Researcher: The target is the pyocin immunity protein from Pseudomonas sp. BBP2017, and the binder is a 76-residue minibinder.

Target sequence: MNNSDLDIFIRSLGSDYEQMVKGGLIKPSAFIEVCPEPLTLYLEPEAGVSFGFWAETKIFEFIHFTMKPVTQYGVMYAGSLPEPYQSSVVQSKVREEFGEPFRSKAPFTMPEPFGPVGGLDAYDLTALGYKNTQVVFKYDTDFNVIAVVFSLIERSRA

Starting binder sequence: MIEELIEKVEKKGYASMSEINRVLSNLPKEIRSSEEVREAYLYLVKIFNKKMSKEELKEEIKNFLKFLIEVEKEYK

Predicted structure:
């Protein structure tokens, strides 16, 4: 995914799946699901990238980049991200670049096979012109960035 | 409800994605939409699509359900 495409998709967060298909942003494709009534609909436009839609509304909720796979089925994103995301490869660099996160989570344990992780830092992107959008950096226990996620900030901001 | 499904998995060796989704639907939105639950859920969806054996899935299902109990405790 190139930088121009990434900007378009980040600005598309909150859009309806059907409108994104009609607008040519994504091709019609089968979601990754194995049963009726899933909570989240997933599709993978390329290796290491996941698009998530809230199943009830089909609203585009997040873009997940796998920077370092942590499961046997994880696939590393082989492309690049625009700066400053590309260079933000450890928590210290993330915090140097973005400052104090508006939300963070301390190290905790995910279910196997993920295991112990280093938590996360979240940053509000509205100052950069992205409405209702955050970036989340997820860490391993050595505080290397293992995922970069662009997502809607939780709805209940009122 | 999570505990009941864990007991079923212990005894029967399996739970369907429909049963897991039903448990998740009864949790608060803050939990269901959290980054950690979303990532663990996506992994579970992927392994169900890989057609792993029921024995292989048993441990993964148990691990996920136990994780939901821990997340729920944190949210009180």
């Amino acid at each position: 995914m190139n930088n121009s495409d990434l900007d378009i998709f980040i600005r598309s967060l909150g859009s309806d799946y059907e409108q994104m298909v009609k607008g040519g942003l994504i091709k019609p494709s089968a979601f990754i699901e194995v049963c009726p009534e899933p909570l989240t609909l997933y599709l993978e436009p390329e290796a290491g990238v996941s698009f998530g839609f809230w199943a009830e509304t089909k609203i585009f909720e997040f873009i997940h980049f796998t920077m370092k796979p942590v499961t046997q089925y994880g696939v590393m994103y082989a492309g690049s991200l625009p700066e400053p995301y590309q260079s933000s490869v450890v928590q210290s660099k993330v915090r140097e670049e973005f400052g104090e996160p508006f939300r963070s989570k301390a190290p905790f344990t995910m279910p196997e096979p993920f295991g112990p992780v280093g938590g996360l830092d979240a940053y509000d992107l509205t100052a950069l012109g992205y409405k209702n959008t955050q970036v989340v950096f997820k860490y391993d226990t050595d505080f290397n960035v293992i995922a970069v996620v662009f997502s809607l900030i939780e709805r209940s901001r009122a | 409800m999570i505990e009941e499904l864990i007991e079923k998995v212990e005894k029967k060796g399996y739970a369907s994605m429909s049963e897991i989704n039903r448990v998740l639907s009864n949790l608060p939105k803050e939990i269901r939409s959290s980054e950690e639950v979303r990532e663990a859920y996506l992994y579970l969806v992927k392994i169900f699509n890989k057609k792993m054996s029921k024995e292989e899935l048993k441990e993964e299902i148990k691990n996920f359900l136990k994780f939901l109990i821990e997340v729920e405790k944190e949210y009180k």

Every structure and every binding effect discussed here is computed, not measured in a laboratory.

Researcher: I'm thinking about E36D with F48Y for the binder. Worth it?

Modeller: Probably, yes. A gain in binding is predicted, so D36 and Y48 join the incumbent. Both positions are on helix 4. E36 pairs with the target's K105 and lies against its F108 and M110. D36 keeps all of that and adds a salt bridge to the target's K138. Position 48 has no steady target contact before or after. The second charge pair may help, but the two swaps are not tested apart.

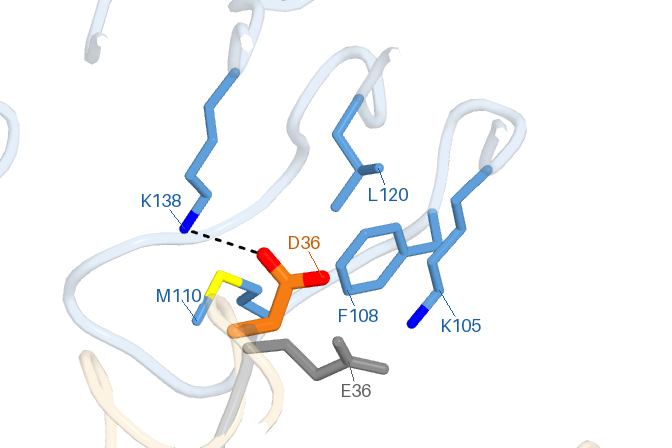
E36D in close-up, old side chain gray and new one orange, with the target's K105, F108, M110, L120 and K138 in blue. Throughout, dashed lines are the polar contacts of just the one model drawn; a bond that most other predictions lack is treated as absent in the text.

Researcher: Relative to the incumbent, would L24F plus D36W be expected to raise or lower binding?

Modeller: Lower it, most likely, so the incumbent stays. On helix 2, F24 rests on the target's L39 just as L24 does. W36 gives up the salt bridges to the target's K105 and K138 and spreads over F108, M110, V117, G119, K138 and I146 instead. That is a trade of charge pairing for nonpolar surface, and the contacts alone don't explain why it comes out behind.

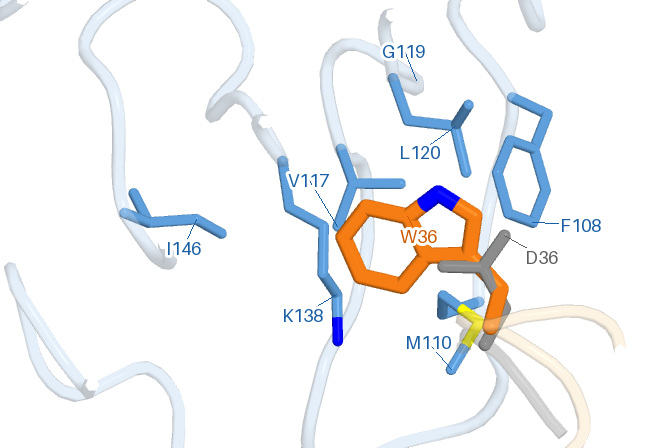
D36W in close-up, with the target's F108, M110, V117, G119, L120, K138 and I146.

Researcher: Is the variant with S18Y, E35Y and N49L a stronger or weaker binder than the incumbent?

Modeller: Weaker, and by a large predicted margin; nothing carries over. In the incumbent, S18 only grazes the target's P36 and E37. E35 pairs with the target's R103 and touches V136 and K138, while N49 hydrogen-bonds to E33 and to the backbone of V34. The variant has no reliable modelled pose, so its new contacts can't be read. A likely factor is lost polarity: tyrosine has no negative charge to offer R103, and leucine cannot replace asparagine's hydrogen bonds.

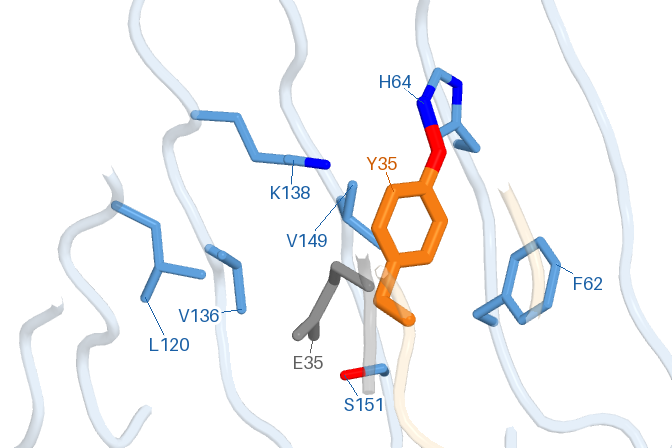
E35Y in close-up, with the target's F62, H64, L120, V136, K138, V149 and S151.

Researcher: Would E35D together with Y48F strengthen how the binder grips the target?

Modeller: No, the predicted grip weakens, and the incumbent is unchanged. D35 comes only lightly near the target's R103, L120, V136 and K138, and the salt bridge to R103 is gone. F48 gains a contact with the target's V34. N21 also loses its hydrogen bond to the backbone of the target's P36. The lost charge pair is a plausible cause, since F48's new contact doesn't make up the difference.

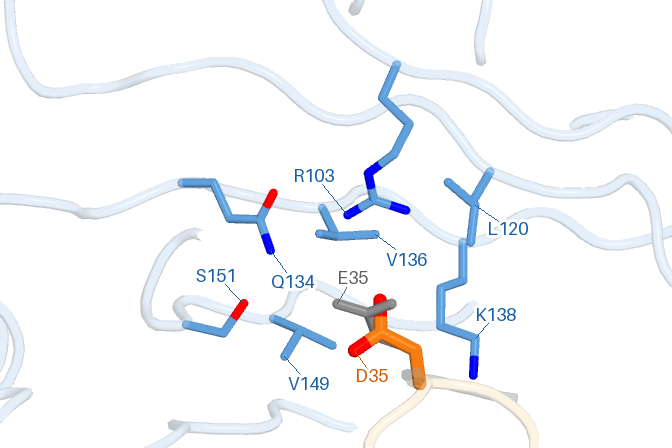
E35D in close-up, with the target's R103, L120, Q134, V136, K138, V149 and S151.

Researcher: Is the variant with K29S, I31N and N49V a stronger binder than the incumbent?

Modeller: No, weaker by prediction, so all three are dropped. K29 and I31, on helix 3, have no steady target contact to lose. N49 does: it hydrogen-bonds to the target's E33 and to the backbone of V34. The variant's pose is too uncertain to interpret, but valine's side chain cannot form those bonds, which may be part of the loss.

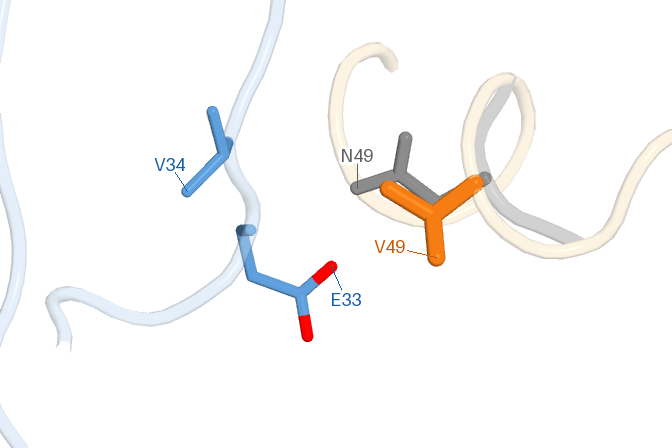
N49V laid onto the earlier design's pose, with the target's E33 and V34.

Researcher: I'm planning to introduce M17F, E30Y and E60I. What happens to binding?

Modeller: Predicted binding decreases sharply, and the incumbent stands. M17, on helix 2, sits against the target's C35. E30 has no steady contact, and E60, on helix 5, is only loosely near the target's E112. With no trustworthy pose for the variant, the contacts don't say which swap does the damage.

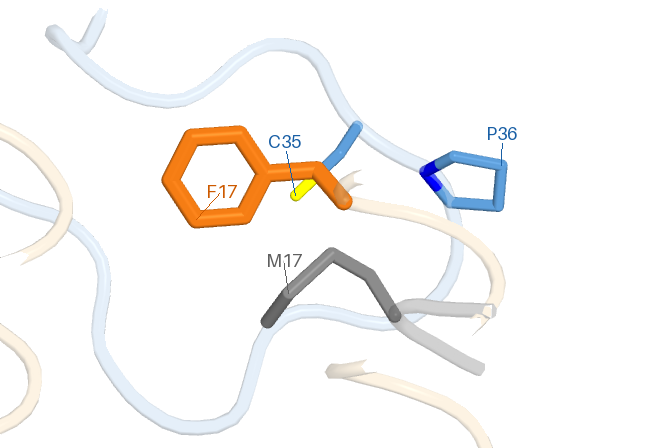
M17F in close-up, with the target's C35 and P36.

Researcher: I'm thinking about E30D, K46P and K50E for the binder. Worth it?

Modeller: Probably not; binding is predicted to fall a long way, and none of the three is kept. E30 has no steady target contact. On helix 4, K46 lies against the target's E33 and K50 against its Y73. The variant's placement is unreliable. Proline tends to disrupt a helix, so P46 is a reasonable suspect, though the other swaps can't be cleared.

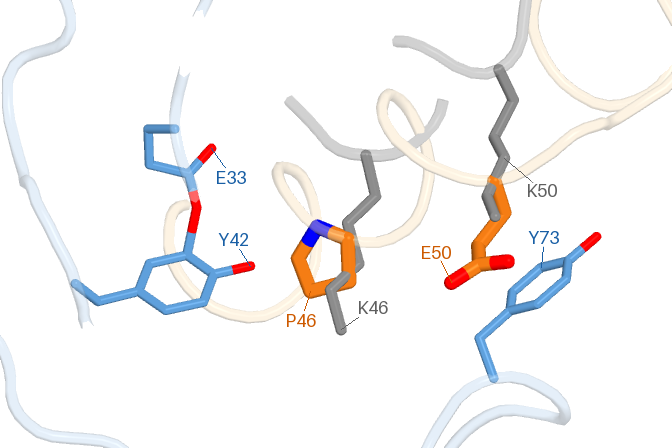
K46P and K50E in close-up, with the target's E33, Y42 and Y73.

Researcher: Relative to the incumbent, would R38E, L42Y and Y48F be expected to raise or lower binding?

Modeller: Raise it, most likely, and all three are carried forward. R38 touches the target's F62; E38 instead forms salt bridges with its R155 and R157, despite sitting near the like-charged E61. The binder's L42 contacts the target's E33 and Y42. The binder's Y42 keeps the contact with the target's Y42, reaches S50, and hydrogen-bonds to E44 and S50. F48 gains the target's V34. The new charge pairs and hydrogen bonds plausibly help, but the credit is shared.

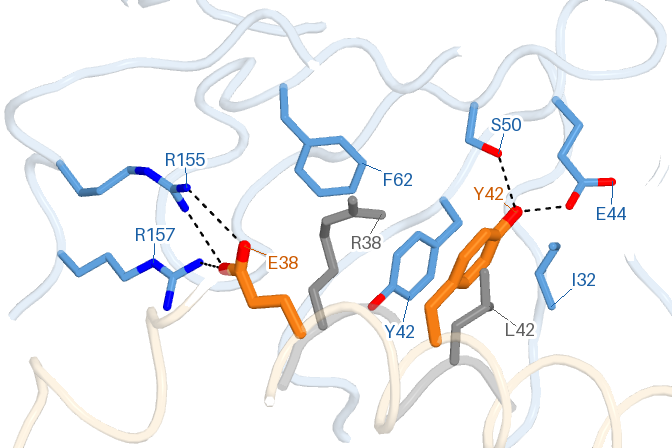
R38E and L42Y in close-up, with the target's I32, Y42, E44, S50, F62, R155 and R157.

Researcher: Is the variant with E35D and D36W a stronger or weaker binder than the incumbent? Each has been in a losing round already.

Modeller: Stronger, by prediction, and both go into the incumbent. This time D35 keeps the salt bridge to the target's R103, the contact with L120 and its own backbone's hydrogen bond to K138. W36 loses the salt bridge to K105 but covers K105, F108, M110, V117, G119, L120 and K138. The broad aromatic surface may now pay off. The earlier losses came with other partners on an earlier incumbent, so neither swap is good or bad in every setting.

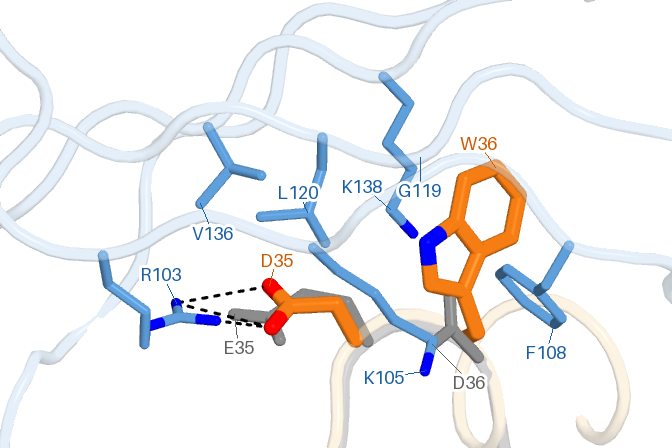
D36W and E35D in close-up, with the target's R103, K105, F108, G119, L120, V136 and K138.

Researcher: Would L24T, F67M and E74R strengthen how the binder grips the target?

Modeller: No, the predicted grip is far weaker, and the incumbent stays. T24 still touches the target's L39. On helix 5, F67 spans the target's F108, M110 and P111, while M67 keeps only P111. E74 pairs with the target's K105, and R74 has no steady contact. Losing the aromatic ring at 67 probably hurts, though the round doesn't isolate it.

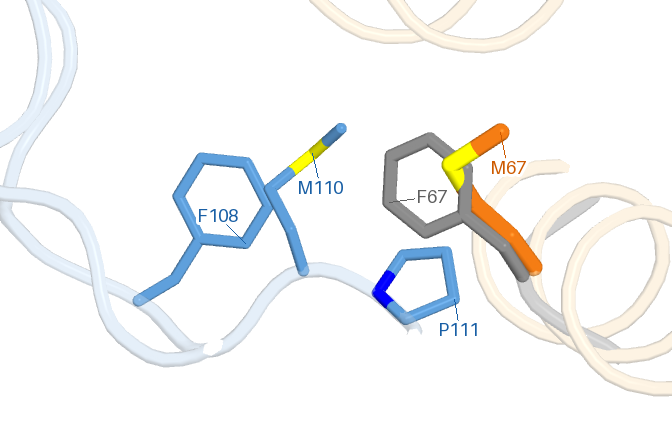
F67M in close-up, with the target's F108, M110 and P111.

Researcher: Is the variant with L24F, S33E and Y43V a stronger binder than the incumbent?

Modeller: Yes, stronger by prediction, and all three are adopted. F24 holds the same L39 contact. On helix 3, S33 hydrogen-bonds to the target's R157, and E33 makes a salt bridge there. V43 is smaller than Y43: it keeps the target's Y73 and F114 but leaves T71 and P113. Elsewhere, K46 and E60 gain hydrogen bonds to the target's Y73, K46's being to the backbone. The added negative charge facing R157 is a sensible contributor, not a proven one.

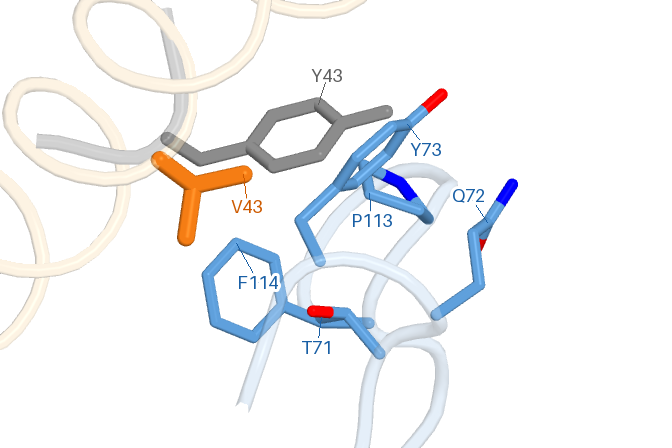
Y43V in close-up, with the target's T71, Q72, Y73, P113 and F114.

Researcher: I'm planning to introduce D35K and Y42E. What happens to binding?

Modeller: Predicted binding decreases by a large amount, so both are rejected. D35 pairs with the target's R103. K35 loses that pair and sits near R155, another positive charge, though it gains a hydrogen bond to S151. The binder's E42 still meets the target's Y42 and S50 but loses the hydrogen bond to E44. Reversing the charge at 35 in an arginine-rich area is the likeliest problem.

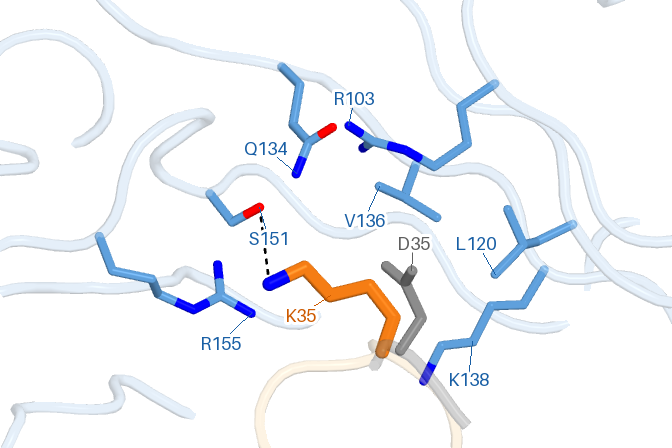
D35K in close-up, with the target's R103, L120, Q134, V136, K138, S151 and R155.

Researcher: I'm thinking about E33V, W36D and E38R for the binder. Worth it?

Modeller: Probably not; a large drop in binding is predicted, and the incumbent holds. V33 loses the salt bridge to the target's R157 and touches W54 and R155. D36 regains salt bridges to K105 and K138 but covers much less surface than W36. R38 gives up the pairs with R155 and R157 and returns to F62. Removing two negative charges that face the target's arginines probably costs binding, with W36D's share unknown.

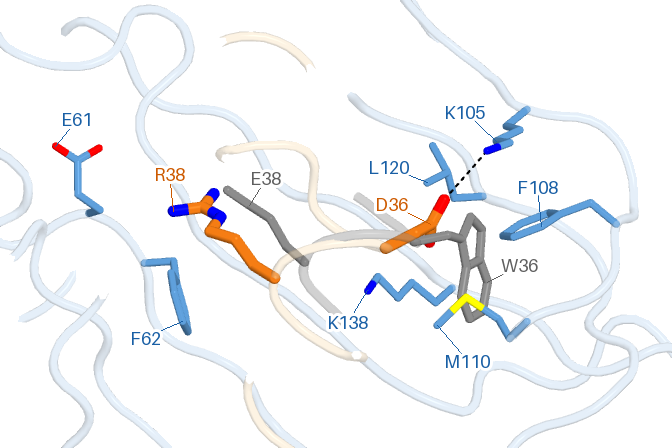
W36D and E38R in close-up, with the target's E61, F62, K105, F108, M110, L120 and K138.

Researcher: Relative to the incumbent, would F48T and N63D be expected to raise or lower binding?

Modeller: Lower it, most likely, and by a lot; neither is kept. F48 sits against the target's V34, whereas the smaller, more polar T48 has only a faint contact with C35. N63, on helix 5, rests on the target's E112, and D63 is left loosely near P111 and E112. A negative charge beside E112 is unfavorable, and the lost ring at 48 may add to it.

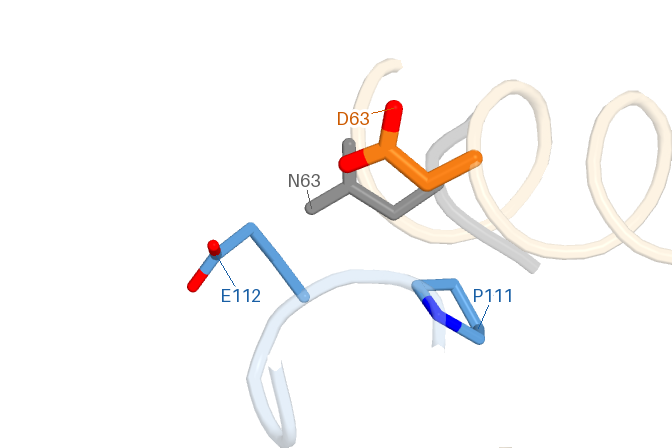
N63D in close-up, with the target's P111 and E112.

Researcher: Is the variant with V43I and N63H a stronger or weaker binder than the incumbent?

Modeller: Neither, about on par with it by prediction, so the incumbent is retained. I43 keeps V43's contacts with the target's Y73 and F114, and H63 still rests on E112. K46 loses its hydrogen bond to the backbone of Y73, with no clear predicted cost. Similar contacts fit a similar result.

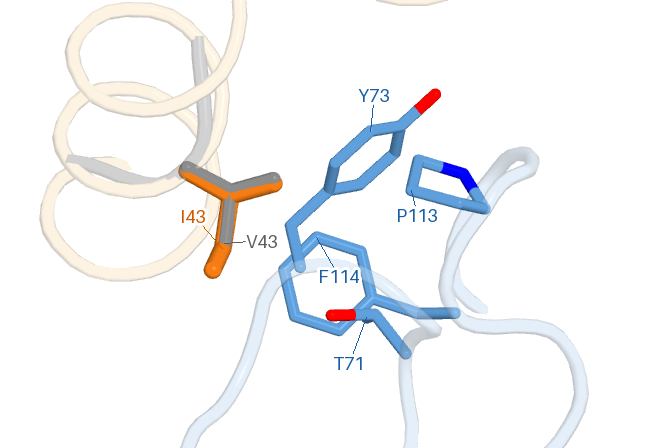
V43I in close-up, with the target's T71, Y73, P113 and F114.

Researcher: Would A40M and N49F strengthen how the binder grips the target?

Modeller: No, the predicted grip weakens, and both are left out. A40 hardly meets the target, while M40 reaches M110, P111, P113 and F114. F49 keeps N49's contacts with I32 and V34. However, K46 and E60 both lose their hydrogen bonds to the target's Y73. Those losses may outweigh the extra nonpolar contact.

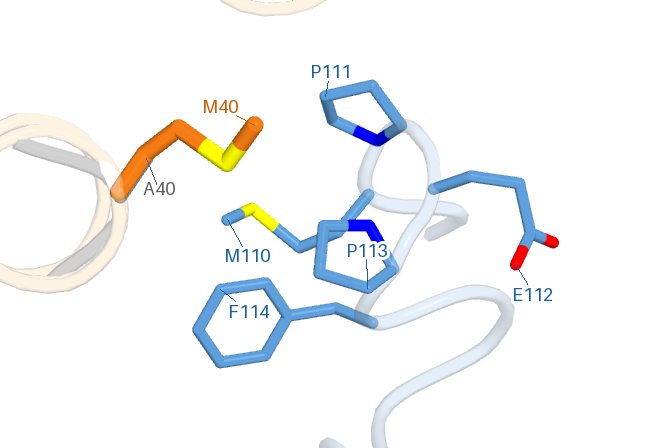
A40M in close-up, with the target's M110, P111, E112, P113 and F114.

Researcher: Is the variant with K46R, F48L and F67L a stronger binder than the incumbent?

Modeller: No, far weaker by prediction, and the incumbent stays. R46 exchanges the hydrogen bond to the backbone of Y73 for a salt bridge with the target's E44. L48 has only a slight contact with V34, and L67 keeps M110 and P111 but loses F108. Giving up two aromatic rings is a plausible reason, though the three swaps are not separated.

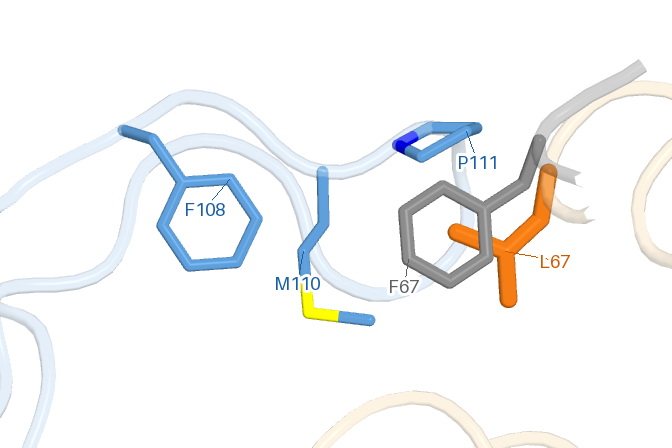
F67L in close-up, with the target's F108, M110 and P111.

Researcher: Which design finishes as the best, and how does it differ from the start?

Modeller: It is the incumbent set by the L24F, S33E and Y43V round. Against the start it carries L24F, S33E, E35D, E36W, R38E, L42Y and Y43V; position 48 is back to F. Its predicted binding is far better than the starting design's.

Final binder sequence: MIEELIEKVEKKGYASMSEINRVFSNLPKEIRESDWVEEAYYVLVKIFNKKMSKEELKEEIKNFLKFLIEVEKEYK

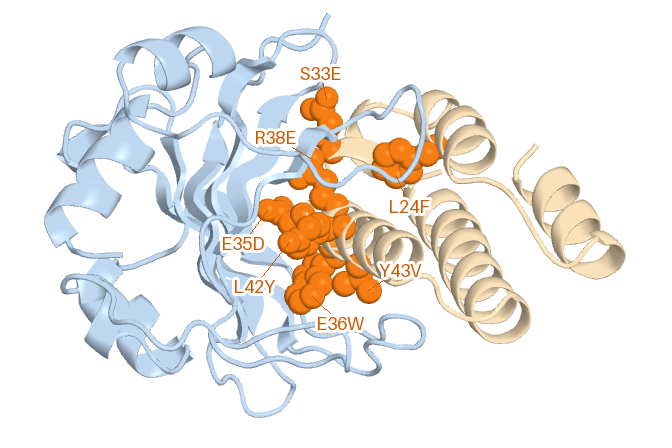
The whole final complex, target pale blue and binder pale orange, with the side chains that differ from the start as orange spheres.

Researcher: So what does this target want from a binder?

Modeller: The predictions favor negative side chains facing the target's arginines: E33 and E38 toward R157 and R155, and D35 toward R103. Lysine at 35 and arginine at 38 both appear in heavily losing rounds. At 36, a broad aromatic suits the patch from K105 to K138 in the final setting, but aspartate also wins early on, so context matters.

Phenylalanine is favored at 67, against F108, M110 and P111, and at 48, against V34; smaller or non-aromatic replacements at either fall in losing rounds. At 42, tyrosine combines ring contact with hydrogen bonds to E44 and S50. Position 43 accepts valine or isoleucine beside Y73 and F114. At 49, keep asparagine: leucine, valine and phenylalanine all come in losing rounds.

Avoid proline at 46 and a negative charge at 63 beside E112, and don't assume that more contact means better binding, as A40M with N49F shows. Most swaps were tested in company, so these are leanings, not isolated effects.